Biochemist: What is the starting design, and how does it sit? These are the two chains.

Target, a DUF7674 domain-containing protein from Bacteroidota: MNTHQAAADITATLPELTHEVSRSINLQNPFALIRILTRYTQKMVQQHNTAMAEKCMTLIGRIYTKGDLMIKHAVEDVFVFSMDRITISCTLSERNHLVKNIPAPLYRVYLKQVYKSGM

Starting minibinder, 75 residues: SRLIDILLEADEEVSAVYGSVRRARRIFERYVRRLRRFVRENPNISEQVRQVGKNKYKLVFIEDGRLITMPIALN

This is the structural model for those sequences.
Amino acid sequence: MNTHQAAADITATLPELTHEVSRSINLQNPFALIRILTRYTQKMVQQHNTAMAEKCMTLIGRIYTKGDLMIKHAVEDVFVFSMDRITISCTLSERNHLVKNIPAPLYRVYLKQVYKSGM
Amino acid sequence: SRLIDILLEADEEVSAVYGSVRRARRIFERYVRRLRRFVRENPNISEQVRQVGKNKYKLVFIEDGRLITMPIALN
Repeated sequence: MNTHQAAADITATLPELTHEVSRSINLQNPFALIRILTRYTQKMVQQHNTAMAEKCMTLIGRIYTKGDLMIKHAVEDVFVFSMDRITISCTLSERNHLVKNIPAPLYRVYLKQVYKSGM
Repeated sequence: SRLIDILLEADEEVSAVYGSVRRARRIFERYVRRLRRFVRENPNISEQVRQVGKNKYKLVFIEDGRLITMPIALN
């Protein structure tokens, strides 16, 4: 899955993002593309839209699993880096519920980043 | 909480900057000074800024036993 294929999966799953995703800079830059999905996920979590937040987590998990090396790096560097921001206003219960939906390989990346930064 | 409100404001203001890492850094540094002052006035809060990469920072705090982390990247 290259950046264009990832963009197609995002727009097929979340049609409300089609306009922003279709801008040429986002189709050429996997980091910019993943930033769009990351900000949308944050918005849905902050609005307590649990169904949409879970849909976003499933989508990012699929993109990570099927993504090429550049897409995997973008997910790690943008989305995983942002996880604490995405959940900053969550209760412990909300955070635990959202984290359950994260694929194990991606959660291992999160833990490595957390331990490396000293929390 | 007041700490989380300041952190969310900082994230929003820094992320709104388009095309200027220098301007984003100026805004970020303003919030770091505000947060440093806030921590000084609130002895129940103990951690602060860590750089974790080029133009990447984690603002890390412990408030009443809760770990609060705000990752910020400058564009």

Structural biologist: All structures and binding effects here come from computation rather than measurement. The binder presents its first helix and three strands. From the helix, I4 rests against target I88 and D11 forms a salt bridge with target R85. Strands 1 and 2 reach target D77, F81 and S117, while strand 3 runs along target F81, S82, D84, R85, I88 and M119. Each swap is compared with the parent, the best design so far.

Biochemist: The first round swaps L to N at position 8, in helix 1.

Structural biologist: It underperforms badly in silico. L8 only grazes target Q46, I88 and S89, yet with asparagine the binder cannot be placed reliably. A polar side chain that favors helices less may unsettle this part of the fold.

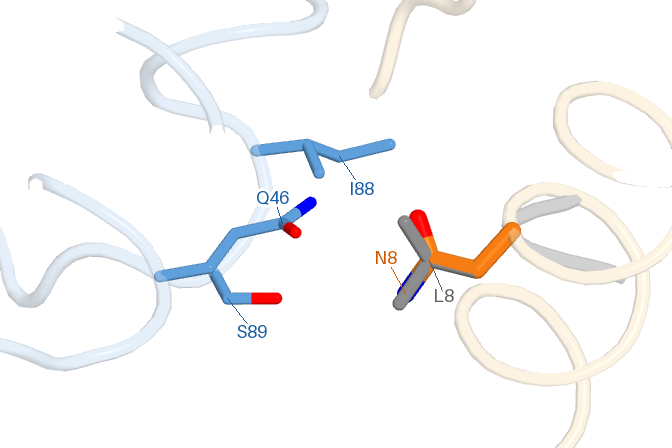
L to N at position 8, overlaid on the parent's pose near target Q46, I88 and S89, with the old side chain gray, the new one orange and target residues blue. Each close-up shows one of several predicted models, with close polar atoms joined by dashes; the text counts only contacts that most of the models share.

Biochemist: What about D to G at position 11, on the same helix?

Structural biologist: That is expected to hurt. D11 lies against target R85 and pairs with its charge, whereas glycine hardly reaches it. Binder P71 also loses its backbone hydrogen bond to R85. K58 gains one to the backbone of target M119, apparently too little to compensate.

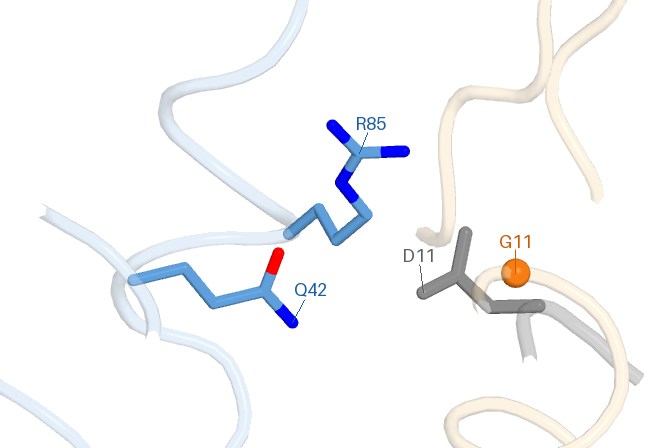
D to G at position 11, with target Q42 and R85.

Biochemist: And K to E at position 58, in strand 2?

Structural biologist: It falls far short of the parent in silico. K58 just brushes target F81, Q113 and S117, but with glutamate no dependable complex emerges. The reversed charge or shorter reach could be responsible, though such light contacts don't settle it.

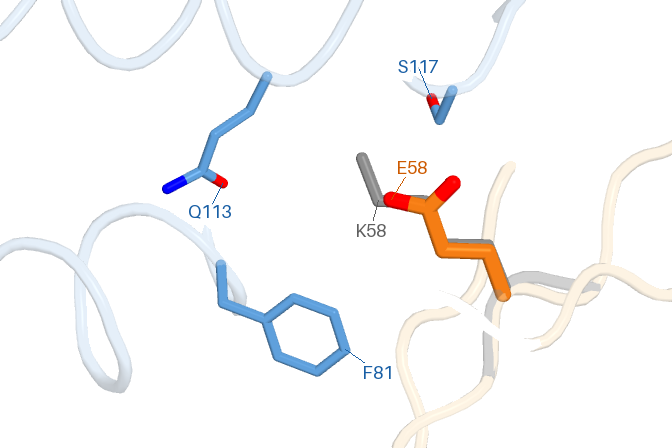
K to E at position 58, overlaid on the parent's pose beside target F81, Q113 and S117.

Biochemist: How does K to P at position 58 fare?

Structural biologist: This is expected to hurt severely. Lysine's light touch on target F81, Q113 and S117 gives way to an uncertain placement of the whole binder. Proline lacks the backbone NH used in strand pairing, so it may distort the sheet.

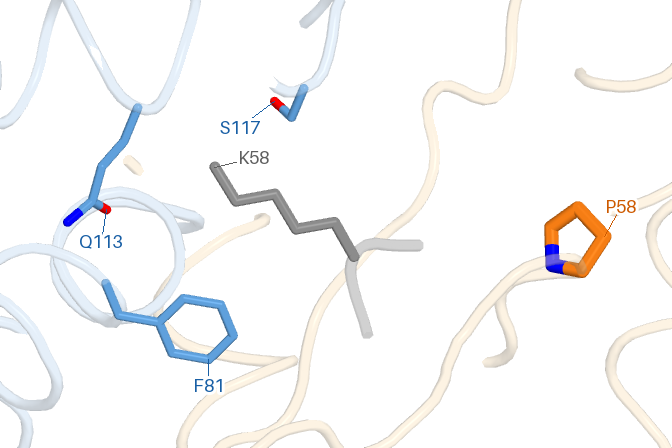
K to P at position 58, overlaid on the parent's pose beside target F81, Q113 and S117.

Biochemist: Back in helix 1, what does L to F at position 7 do?

Structural biologist: The variant underperforms by a wide margin in silico. L7 has only glancing contact with target I88, and phenylalanine leaves the binding mode unresolved. Perhaps the ring is too bulky for the binder's own packing.

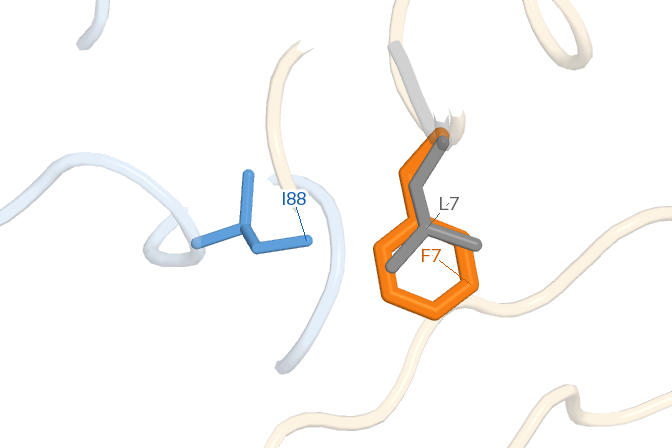
L to F at position 7, overlaid on the parent's pose near target I88.

Biochemist: Next is M to R at position 70, in strand 3.

Structural biologist: Expect it to hurt a great deal. M70 nestles against target R85 and I88, and the arginine variant finds no convincing fit. It would put a positive charge beside another arginine and a hydrophobic residue, plausibly suiting neither.

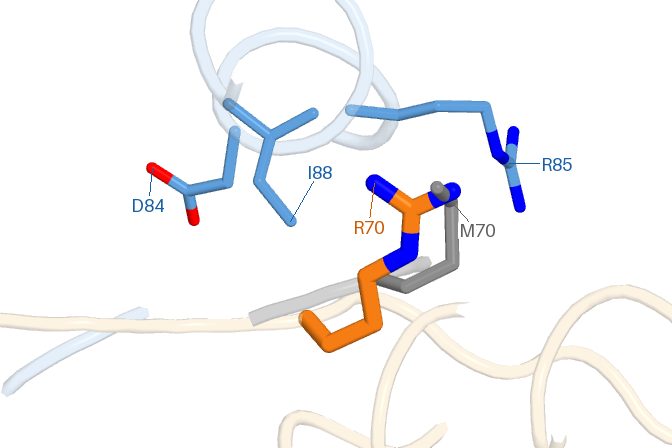
M to R at position 70, with target D84, R85 and I88.

Biochemist: What happens with I to N at position 4, early in helix 1?

Structural biologist: It heavily underperforms the parent in silico. I4 makes a hydrophobic contact with target I88, and with asparagine the docking becomes unreliable. A small polar amide is probably a poor cover for that nonpolar surface.

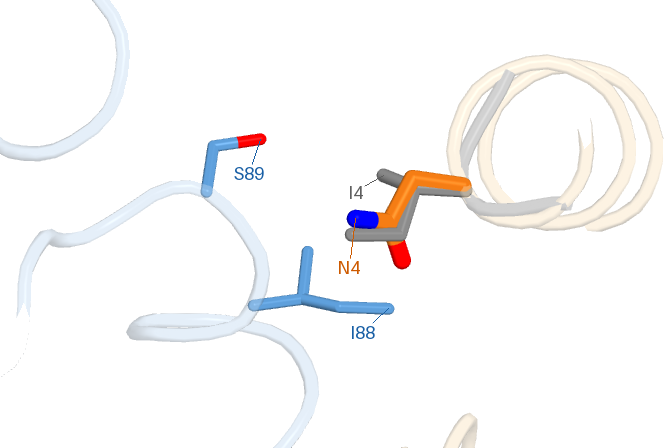
I to N at position 4, overlaid on the parent's pose near target I88 and S89.

Biochemist: And I to Y at position 72, in strand 3?

Structural biologist: That swap is expected to hurt greatly. I72 only skims target F81, and with tyrosine there is no trustworthy model of the complex. Crowding by the larger ring is possible, but the contacts don't explain the result.

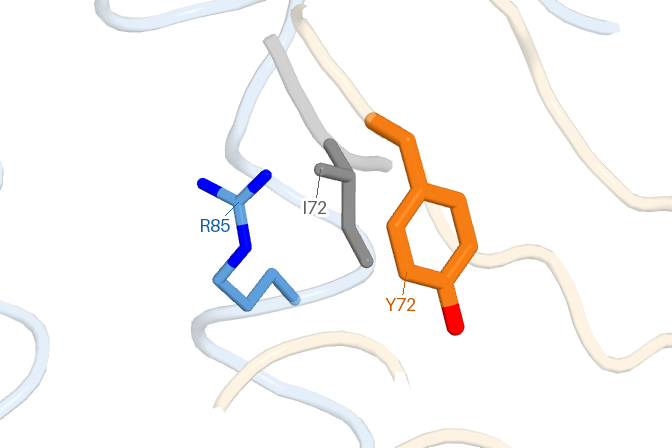
I to Y at position 72, with target R85.

Biochemist: What about K to R at position 56, in strand 2?

Structural biologist: It outperforms the parent in silico and becomes the new parent. Like lysine, arginine hydrogen-bonds to the backbone of target D77 and lies against F81. The salt bridge to D77 disappears, as does binder V52's contact with F81, so the contacts don't account for the gain. The flat guanidinium group may simply suit the aromatic ring better.

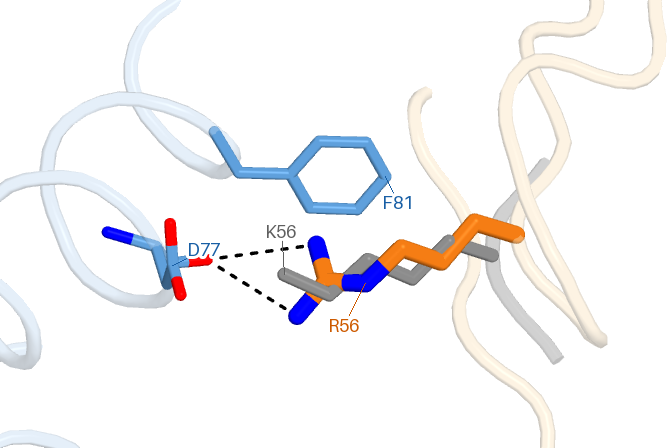
K to R at position 56, with target D77 and F81.

Biochemist: From that parent, how does R to V at position 56 do?

Structural biologist: In silico it underperforms drastically. R56 spans target F81 and the backbone of D77, while the valine variant has no well-defined placement. Valine suits strands, but it is short and its side chain cannot donate a hydrogen bond.

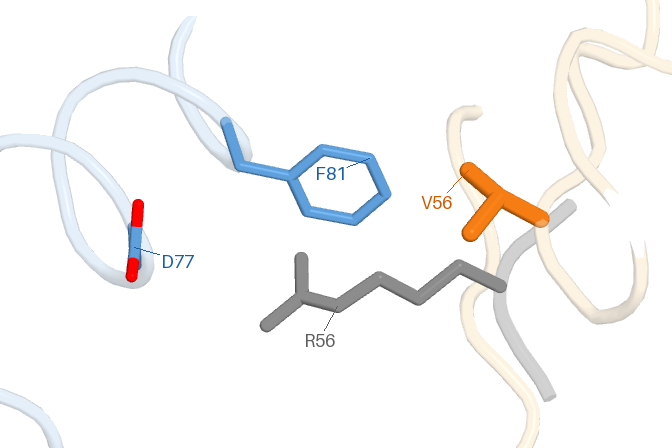
R to V at position 56, with target D77 and F81.

Biochemist: Then L to I at position 8, in the helix?

Structural biologist: It is expected to hurt substantially. In this parent L8 sits against target I88, whereas isoleucine only grazes S89, although binder V52 regains F81. Since asparagine also fared poorly, I infer that leucine's shape and helix preference matter, beyond hydrophobicity alone.

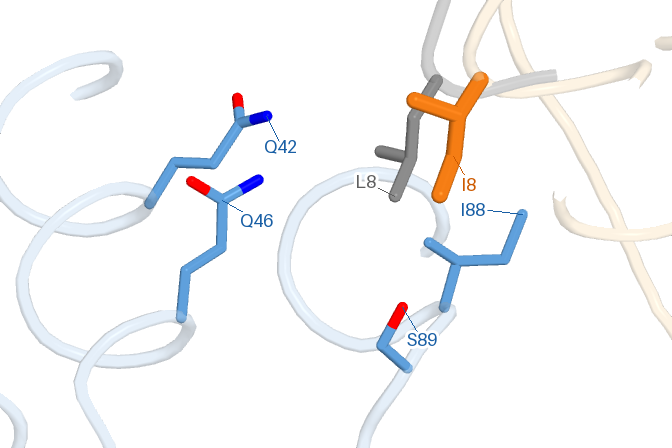
L to I at position 8, with target Q42, Q46, I88 and S89.

Biochemist: What does R to F at position 56 give?

Structural biologist: A variant that greatly underperforms in silico, with no credible bound arrangement. Phenylalanine could in principle stack with target F81, but it cannot replace arginine's hydrogen bond to the D77 backbone. Bulk alone seems insufficient.

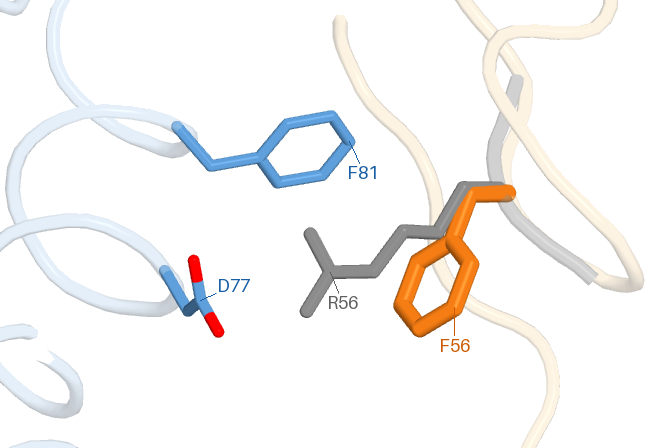
R to F at position 56, overlaid on the parent's pose beside target D77 and F81.

Biochemist: And K to R at position 58?

Structural biologist: That one is expected to hurt. In the current parent, K58 contacts target F81 and S117 and hydrogen-bonds to S117. Arginine trades these for contact with target M119. Elsewhere, binder T69 gains M119 as L67 loses it, and S15 picks up a hydrogen bond to target R39. The charge is unchanged, so lysine's particular fit probably matters.

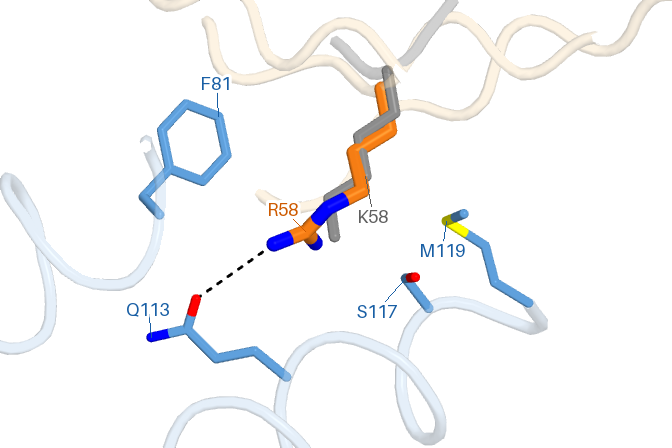
K to R at position 58, with target F81, Q113, S117 and M119.

Biochemist: How about R to A at position 56?

Structural biologist: Alanine underperforms sharply in silico, leaving the binder's position in doubt. A methyl group can neither cover target F81 as arginine does nor bond to D77. Together with valine and phenylalanine, this suggests a need for a long, positively charged hydrogen-bond donor.

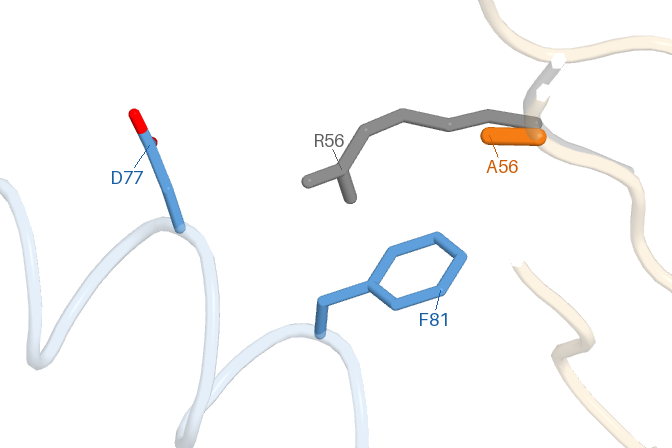
R to A at position 56, with target D77 and F81.

Biochemist: What comes of I to A at position 4?

Structural biologist: It is expected to hurt badly. Isoleucine reaches target I88, and with alanine the model cannot settle on a pose. Alanine is nonpolar and favors helices, so this and the asparagine result point toward a need for hydrophobic bulk.

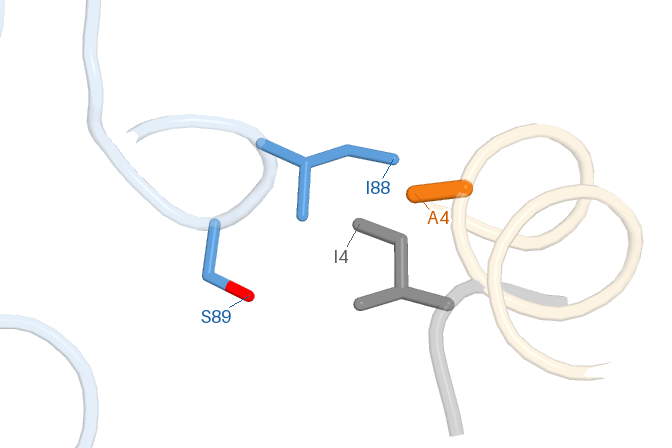
I to A at position 4, with target I88 and S89.

Biochemist: And K to P at position 58, now with R56 in place?

Structural biologist: Once again it massively underperforms in silico, with no reliable docking. Proline removes the amine that bonds to target S117 and the long chain that meets F81, and it probably disturbs the strand as well.

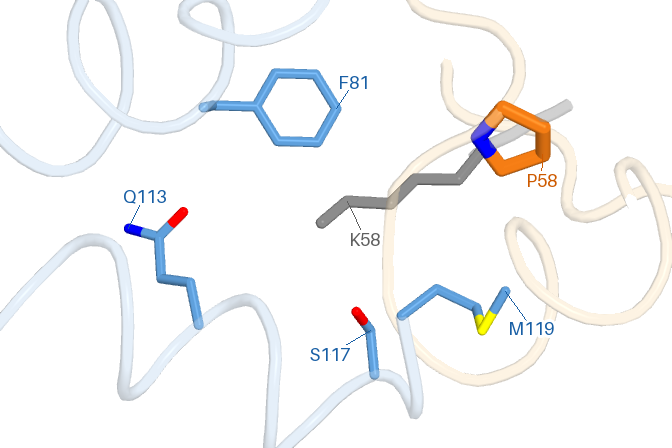
K to P at position 58, overlaid on the parent's pose beside target F81, Q113, S117 and M119.

Biochemist: What about T to I at position 69, in strand 3?

Structural biologist: This is expected to help, and it is carried forward. T69 rests against target D84, and isoleucine keeps that contact while adding M119. Binder Y18 also comes to lie against target R35. Isoleucine retains the branching that suits a strand, and its larger nonpolar surface is probably a better match for methionine.

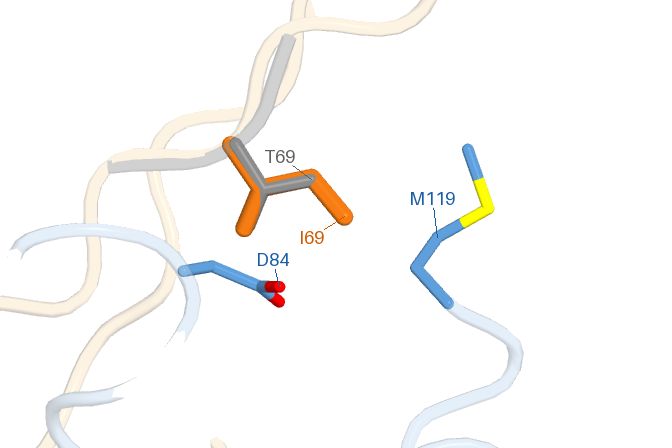
T to I at position 69, with target D84 and M119.

Biochemist: And S to D at position 15, in helix 1?

Structural biologist: Aspartate outperforms serine in silico and joins the parent. S15 scarcely reaches target R39, whereas D15 sits against it and forms salt bridges with both R35 and R39. A negative charge facing those arginines is the likely source of the gain.

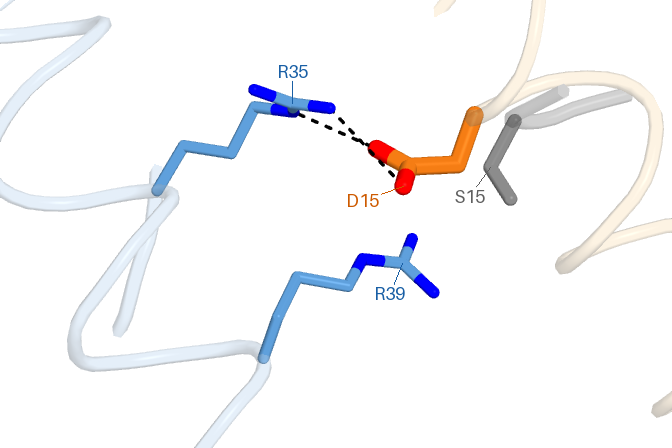
S to D at position 15, with target R35 and R39.

Biochemist: Which design comes out best overall?

Structural biologist: The one carrying K to R at position 56, T to I at position 69 and S to D at position 15. It far outperforms the starting design in silico, and its interface is predicted with confidence.

Its sequence is: SRLIDILLEADEEVDAVYGSVRRARRIFERYVRRLRRFVRENPNISEQVRQVGKNRYKLVFIEDGRLIIMPIALN

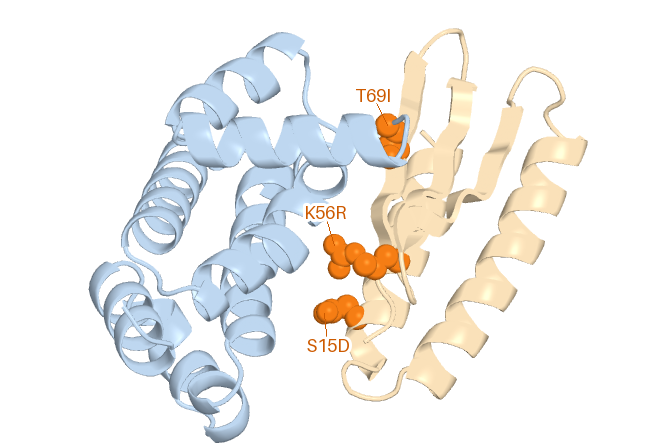
The whole final complex, with the target pale blue, the binder pale orange and side chains that differ from the start shown as orange spheres.

Biochemist: So what does this target want from a binder?

Structural biologist: The predictions favor acidic residues facing its arginines. In the final model, binder D11 pairs with target R39 and R85 and hydrogen-bonds to Q42, while D15 pairs with R35 and R39. Nearby, binder Y18 lies against target A32 and R35.

On strand 2 they favor long basic side chains: arginine at 56 for target D77 and F81, and lysine at 58 for S117 and the M119 backbone. Binder R50 and V52 also engage S117.

The remaining contacts come largely from nonpolar side chains. Binder V60, L67 and I69 gather around target M119, I68 meets I88, and M70 and P71 lie against R85, with P71 adding a backbone hydrogen bond.

The predictions also favor keeping binder I4, L7, L8 and I72, although none is a main contact in the final model. They argue against small or polar replacements at 4, asparagine or isoleucine at 8, aromatic rings at 7 and 72, glycine at 11, nonpolar residues at 56, glutamate, proline or even arginine at 58, and arginine at 70.